Designing a minibinder for DNA polymerase III subunit chi

The starting design is a 67-residue minibinder with three helices. It rests its N-terminal loop and first two helices against its target, DNA polymerase III subunit chi from Chromatiales.

Starting design: SPFLMTEEQFRELLAFVREEGFSTRDAKRIIREAYKRAIRAGLSVKDLKEEVEELIREAKAAEEAAA

Target: MSEIAFHLIDDPADDAFWYFAAELCAEQAEAEQPTYVVCANLAHVEGFDDYLWSYRDDRFVPHTADPEDAAHAPIFIGCDPEAGGFARVINLSGAAIPRANERERIDEVVPPGDQPRDEARARWRQHKAAGATISHQRIESVRQAET

Folding the sequences together gives this model.
């Protein structure tokens, strides 16, 4: 049974979308859950790869954007939504992930704006019709107060 | 996992590179490059310090040549 979670980013910070994605990556790496991050294009792959290395001074998230190295790191970043071999996907691309019912978990990260929200609702309806277990949450702040 | 660096190991490497005179940003870049070299060579994370030391020497040599 596939679990699909929609994270609606309402935080206005310029990097909120990538910050939230980076926190998800850190959680998967710490849990030793191999995860594929799907970006919209190669420029976004390169941008998120750089962001993930440097977004926090106190955090290391082992990852690779090179397909030849995918088996050597817990997080693989690419832009091919059809790439297989991963039970867990973080979707940053805005495109539908093919064969979603064959995944254990998909995290859909949705930026602000009417168009990305409408497109995400369309993917939500498709997944619901296919029988996935679906949830959503609004993310009003990607940076919580320090605890 | 032999290819998973812990946060403790990362902090130790970061402190090491910063003691060599690099900013946090530059130290993280050095560690990133060393990690990439190690995984491409099929080495373990424990060999990572040797890669970091080599990159430090390269960076200092380049800075000396530019001066």
């Amino acid at each position: 049974m596939s679990e699909i979670a929609f994270h609606l980013i309402d935080d206005p910070a310029d990097d909120a979308f990538w910050y939230f994605a980076a926190e998800l990556c850190a959680e998967q790496a710490e849990a030793e859950q191999p995860t594929y991050v799907v970006c919209a294009n190669l420029a976004h792959v390169e941008g998120f790869d750089d962001y993930l290395w440097s977004y926090r001074d106190d955090r290391f998230v082992p990852h690779t954007a090179d397909p030849e190295d995918a088996a050597h790191a817990p997080i693989f970043i690419g832009c091919d939504p059809e790439a297989g071999g991963f039970a867990r996907v973080i979707n940053l691309s805005g495109a539908a992930i093919p064969r979603a019912n064959e995944r254990e978990r998909i995290d859909e990260v949705v930026p602000p704006g009417d168009q990305p929200r409408d497109e995400a609702r369309a993917r939500w309806r498709q997944h619901k019709a296919a029988g996935a277990t679906i949830s959503h949450q609004r993310i009003e702040s990607v940076r919580q107060a320090e605890t | 996992s032999p290819f998973l660096m812990t946060e403790e190991q990362f902090r130790e490497l970061l402190a090491f590179v910063r003691e060599e005179g690099f900013s946090t940003r530059d130290a993280k870049r050095i560690i990133r490059e060393a990690y990439k070299r190690a995984i491409r060579a099929g080495l373990s994370v424990k060999d990572l310090k040797e890669e970091v030391e080599e990159l430090i020497r390269e960076a200092k040599a380049a800075e000396e040549a530019a001066a």

Binder Met5, Phe10 and Tyr35 gather around target Phe60, with Tyr35 also covering target Trp53 and Pro62. The surrounding surface is largely acidic: binder Arg32 forms salt bridges with target Asp49 and Asp50, and binder Arg40 with target Asp66 and Asp69.

All structures and effects on binding here come from computed models of the complex, not from measurements. Each mutant is made from and compared with the template, the best design so far, and its substitutions are kept only if it ranks higher.

1. Q: What does Lys28Glu do in the binder's second helix? A: The mutant ranks lower. Lys28 hydrogen-bonds to the backbone of target Arg56, whereas the mutant cannot be placed reliably. Glutamate cannot donate that bond, and its charge probably suits this acidic neighbourhood poorly.

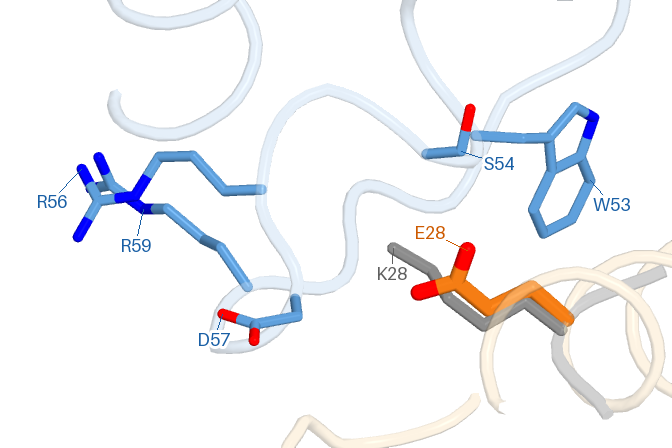
Lys28Glu is shown with the old side chain gray, the new one orange, and target residues including Trp53, Arg56 and Asp57 blue. Throughout, dashed lines are the polar contacts of just the one model drawn; the description keeps to bonds found in a majority of the models.

2. Q: How does Phe3Tyr, in the N-terminal loop, fare? A: Predicted affinity is higher, and this becomes the template. Phe3 only grazes target His72, but Tyr3 lies against target Glu32, Ala73 and Pro74. A ring tipped with a hydroxyl may suit this partly polar patch.

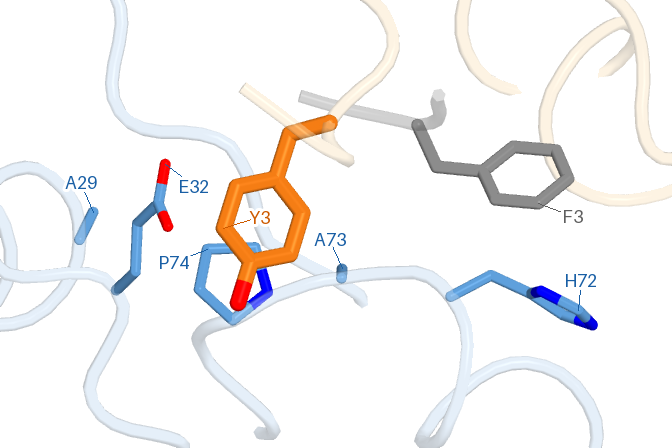
Phe3Tyr is shown with target Glu32, His72, Ala73 and Pro74.

3. Q: What follows from Ile39Leu in the second helix? A: The ranking is essentially unchanged, so Ile39 stays. Isoleucine leans on target Asp69, and leucine on target His72 instead. These equally sized side chains seem to trade one contact for a comparable one.

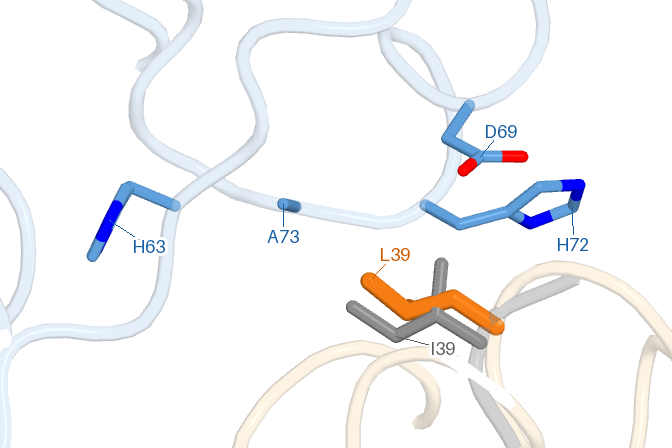
Ile39Leu appears beside target Asp69 and His72.

4. Q: Where does Tyr3Glu rank? A: It ranks lower. Tyr3 covers target Glu32, Ala73 and Pro74, while the mutant's position is uncertain. Glutamate lacks the ring's broad surface and may also be repelled by target Glu32.

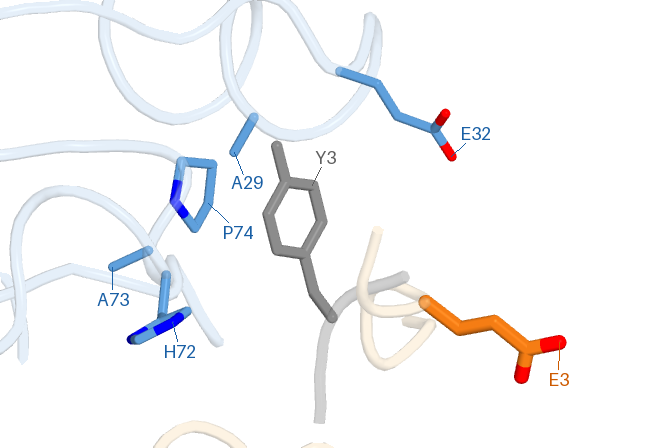
Tyr3Glu is drawn with target Glu32, Ala73 and Pro74.

5. Q: What is the effect of Arg32Lys in the second helix? A: Predicted affinity is lower. Arg32 pairs with target Asp49 and Asp50 and rests against target Trp53; the mutant gives no dependable arrangement. Since lysine keeps the charge, arginine's flat, hydrogen-bonding guanidinium group probably matters too.

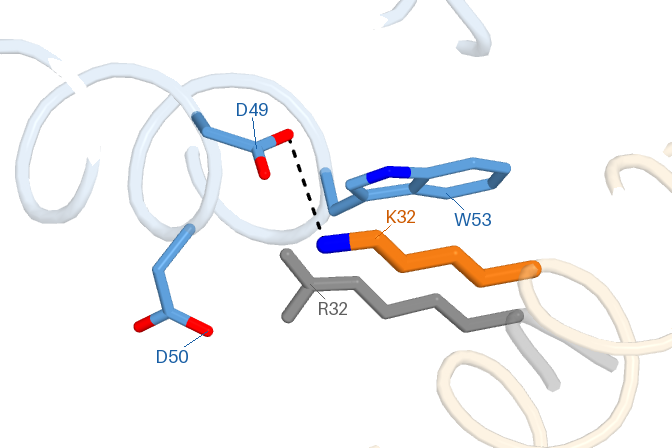
Arg32Lys is shown near target Asp49, Asp50 and Trp53.

6. Q: How do Tyr3Glu, Arg25Lys and Val52Ile fare together? A: The mutant ranks lower, and its placement is unclear. Binder Arg25, in the second helix, and Val52, in the third, have no consistent target contacts to lose. Removing the Tyr3 ring could explain the result, as Tyr3Glu alone also ranks lower.

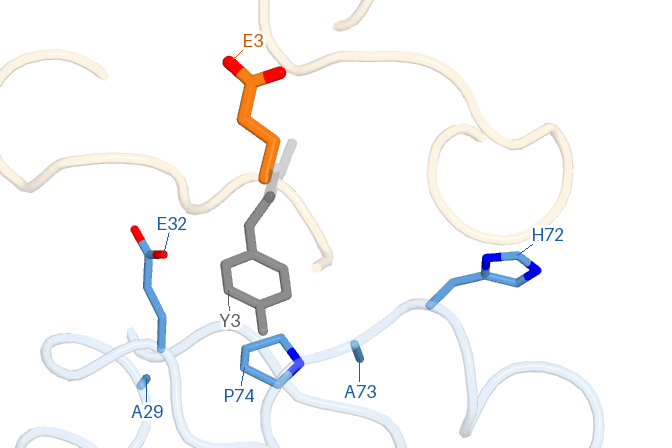
This mutant's Tyr3Glu appears with target Glu32, Ala73 and Pro74.

7. Q: What happens with Arg11Glu in the first helix? A: Predicted affinity is far lower. Arg11 hydrogen-bonds to the backbone of target Asp58, and no trustworthy complex emerges for the mutant. The likely cost is twofold: a hydrogen-bond donor disappears, and a negative charge arrives beside an acidic loop.

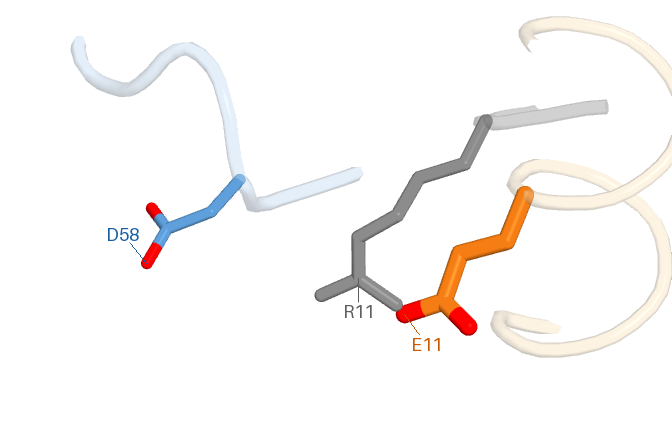
Arg11Glu is drawn beside target Asp58.

8. Q: How does Tyr3Pro compare with the template? A: It ranks lower, with no well-defined fit to the target. Proline restricts the backbone, and its small ring probably cannot span target Glu32, Ala73 and Pro74 as tyrosine does.

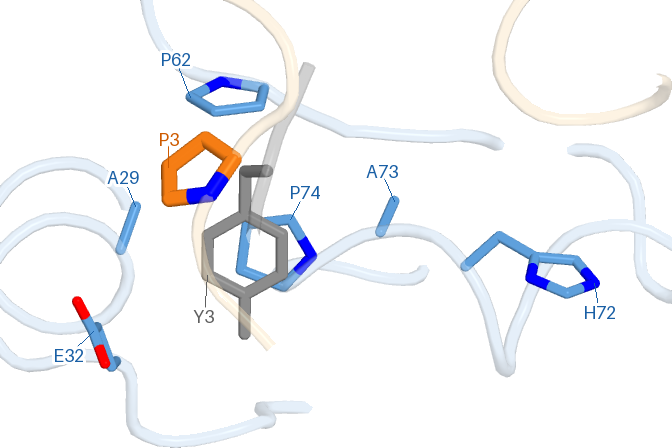
Tyr3Pro is shown with target Glu32, Pro62, Ala73 and Pro74.

9. Q: What does Glu7Gln do in the first helix? A: Predicted affinity is about the same, and Glu7 stays. Glutamate forms a salt bridge with target Arg59; neutral glutamine rests against that arginine and hydrogen-bonds to the backbone of target Phe60. Binder Tyr3 also loses contact with target Glu32, and the gains and losses appear to cancel.

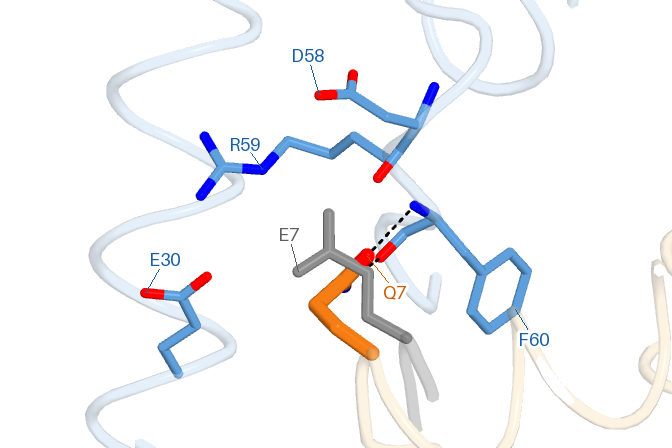
Glu7Gln appears with target Glu30, Arg59 and Phe60.

10. Q: Where does Tyr35Arg, in the second helix, rank? A: It ranks lower. Tyr35 sits against target Trp53, Phe60 and Pro62, while the mutant's contacts cannot be assigned with confidence. A flexible, charged side chain is probably a poor partner for these largely nonpolar rings.

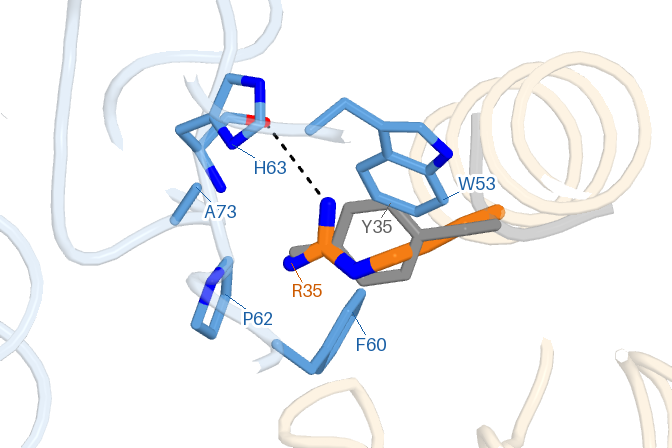
Tyr35Arg is drawn with target Trp53, Phe60 and Pro62.

11. Q: What comes of Tyr3Arg? A: Predicted affinity is lower, and the binding geometry is unresolved. Arginine could in principle pair with target Glu32, but that apparently does not make up for tyrosine's fit over target Ala73 and Pro74.

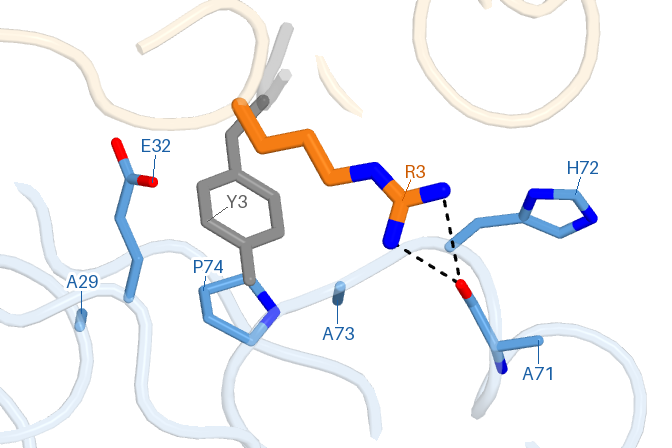
Tyr3Arg is shown near target Glu32, Ala73 and Pro74.

12. Q: What is the combined effect of Tyr3Pro, Lys49Gln and Val52Ile? A: The mutant ranks lower and has no reliable placement. Binder Lys49 and Val52, in the third helix, make no lasting target contact in the template. Losing the tyrosine is the likeliest cause, given the result for Tyr3Pro alone.

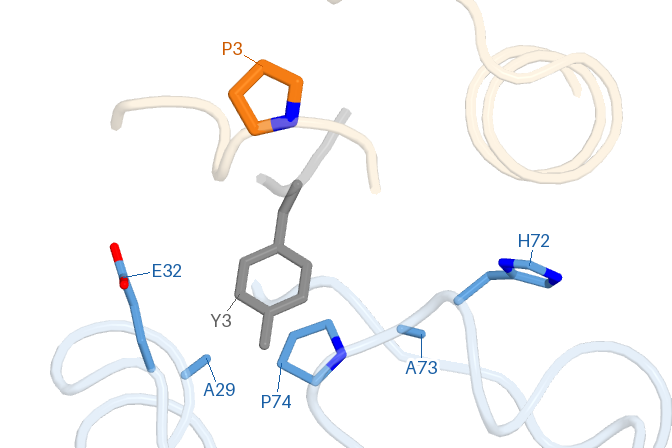
This mutant's Tyr3Pro appears with target Glu32, Ala73 and Pro74.

13. Q: How does Asp47Glu, in the third helix, fare? A: It ranks higher and becomes the template. Neither side chain touches the target consistently, but binder Arg40 gains a salt bridge with target Glu68. The benefit may be indirect, though the contacts do not show how it arises.

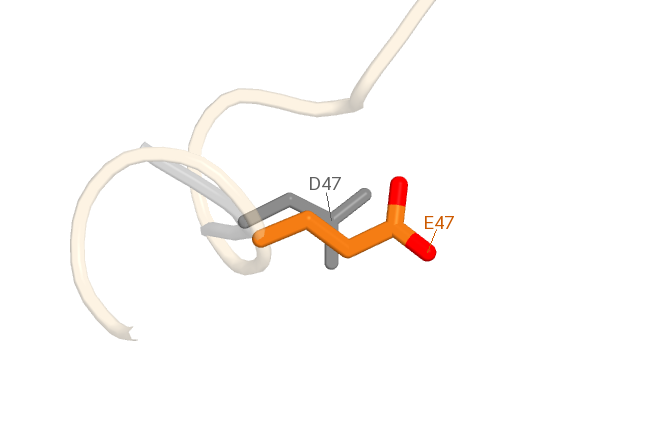
Asp47Glu is shown with no target residue close enough to draw.

14. Q: What do Thr24His, Lys28Asn and Ile39Tyr do together in the second helix? A: Predicted affinity is far lower, and the modelled complex is uncertain. In the template, Thr24 meets target Asp57, Lys28 hydrogen-bonds to the backbone of target Trp53 and Arg56, and Ile39 meets target Asp69. Asparagine may be too short and the new rings too bulky, but no single substitution can be blamed.

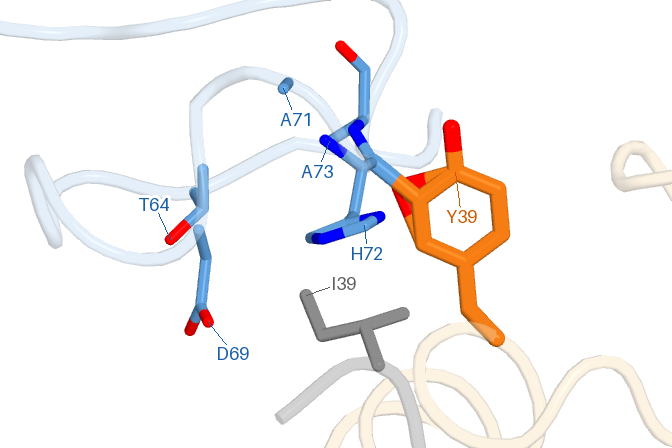
This mutant's Ile39Tyr is drawn with target Asp69, His72 and Ala73.

15. Q: How does Tyr35Trp compare? A: It ranks lower. Tryptophan keeps contact with target Phe60 and Pro62 but not Trp53. Elsewhere, binder Arg32 stops resting against target Asp50, binder Ile39 shifts from target Asp69 to His72, and binder Arg40 loses its bridge to target Glu68. The larger ring seems to disturb the seating of the second helix.

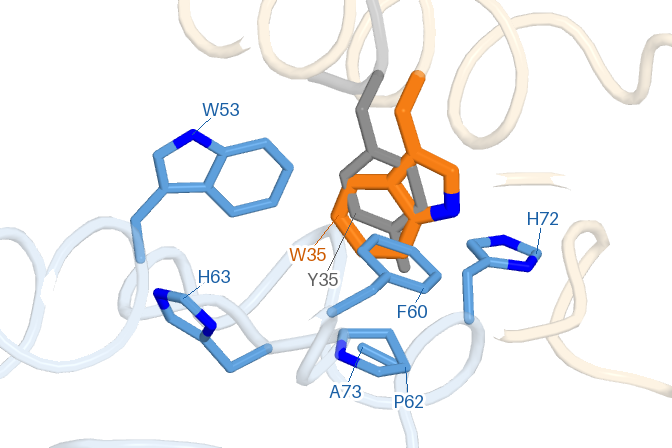
Tyr35Trp appears beside target Trp53, Phe60 and Pro62.

16. Q: What follows from Arg29Lys in the second helix? A: Predicted affinity is higher, making this the template. Neither residue holds a persistent target contact, although binder Ser1 gains a hydrogen bond to target Glu32. That bond may help, but its link to the substitution is unexplained.

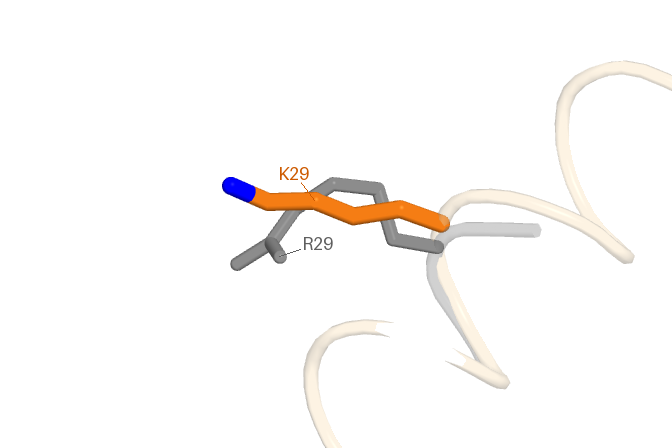
Arg29Lys is shown with no target residue within drawing range.

17. Q: Where does a mutant with Pro2Glu, Phe16Tyr and Ile39Leu rank? A: It ranks higher, and all three enter the template. Where Pro2 rests against target Glu32, Glu2 makes a backbone hydrogen bond to it, despite their like charges. Position 16, in the first helix, has no regular target contact before or after. Leu39 keeps target Asp69 and adds His72, while binder Arg40 no longer nestles against Asp69 but retains the salt bridge. The credit cannot be divided, and Ile39Leu alone makes little difference on an earlier template.

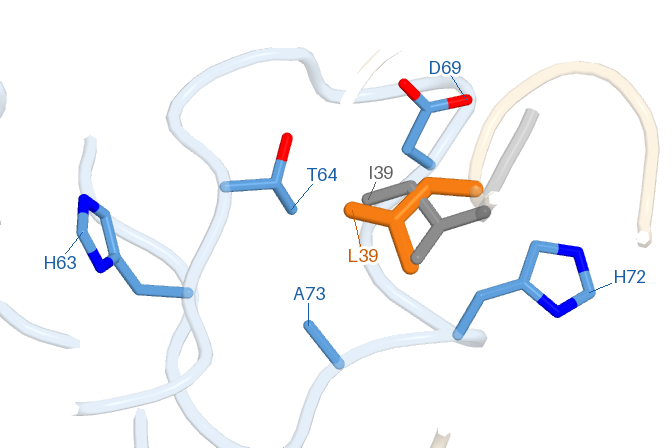
This mutant's Ile39Leu is drawn with target Asp69 and His72.

18. Q: What results from Ser1His, Leu14Tyr and Arg32Trp together? A: The mutant ranks far lower and cannot be positioned with confidence. In the template, Ser1 hydrogen-bonds to target Glu32, Leu14 in the first helix just brushes target Asp57, and Arg32 bridges target Asp49 and Asp50. Tryptophan cannot form those salt bridges, a plausible cause, though the other substitutions may contribute.

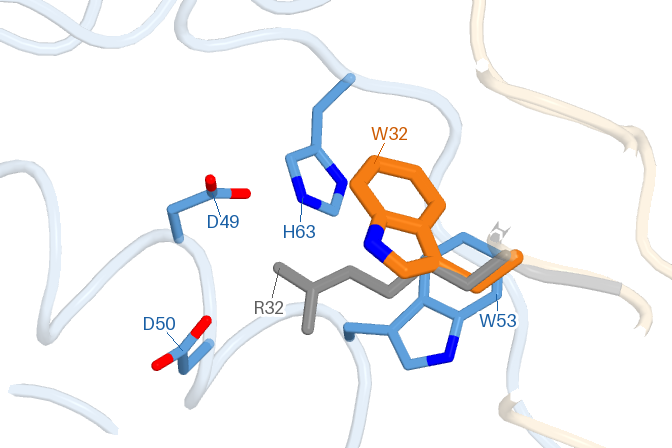
Arg32Trp is shown near target Asp49, Asp50 and Trp53, with the mutant laid onto the template's pose.

19. Q: What does Tyr3Pro do on the current template? A: Predicted affinity is lower. Tyr3 spans target Glu32, His72, Ala73 and Pro74, whereas proline only skims Glu32. Binder Ser1 and Glu2 also lose their hydrogen bonds to that glutamate, suggesting that tyrosine holds the loop in place. Separating the like charges and adding a contact between binder Leu39 and target Ala73 evidently do not compensate.

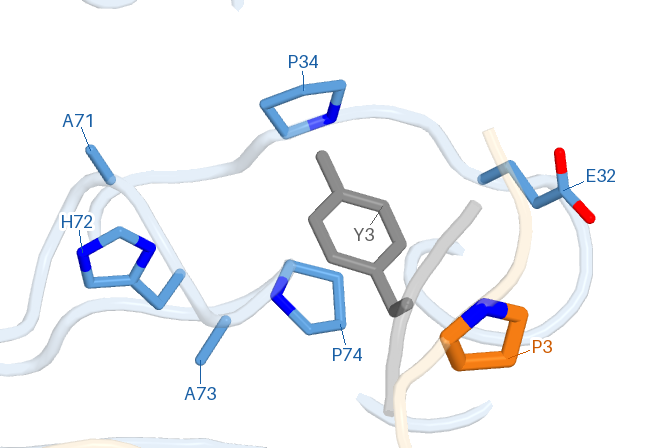
Tyr3Pro appears with target Glu32, His72, Ala73 and Pro74.

The best design is mutant 17, which carries Pro2Glu, Phe3Tyr, Phe16Tyr, Arg29Lys, Ile39Leu and Asp47Glu. It ranks far higher than the starting design, and its interface is predicted with confidence.

Final design: SEYLMTEEQFRELLAYVREEGFSTRDAKKIIREAYKRALRAGLSVKELKEEVEELIREAKAAEEAAA

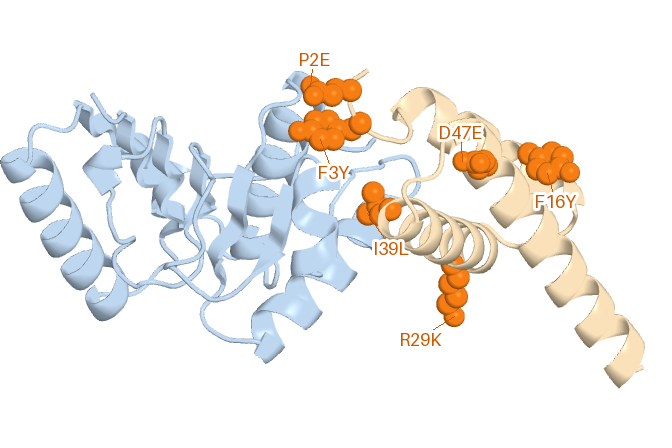
The final complex is shown with the target pale blue, the binder pale orange, and side chains that differ from the start as orange spheres.

Against this target, the predictions favor aromatic contacts flanked by positive charges. Tyrosine is the preferred residue tried at binder position 3, over target Glu32, His72, Ala73 and Pro74, and at position 35, over target Trp53, Phe60 and Pro62. Binder Arg32 suits target Asp49 and Asp50, while binder Arg11 and Lys28 supply long, positive hydrogen-bond donors to the target backbone around Arg56 to Asp58. Binder Met5 and Phe10 adjoin target Phe60, and binder Arg40 bridges target Asp66, Glu68 and Asp69, although these three positions are never varied.

The predictions tolerate glutamate or glutamine at binder position 7 and isoleucine or leucine at 39. They also favor Lys29 and Glu47, apparently indirectly. They disfavor glutamate at 11 or 28, lysine in place of Arg32, arginine or tryptophan at 35, and proline or a charged side chain at 3.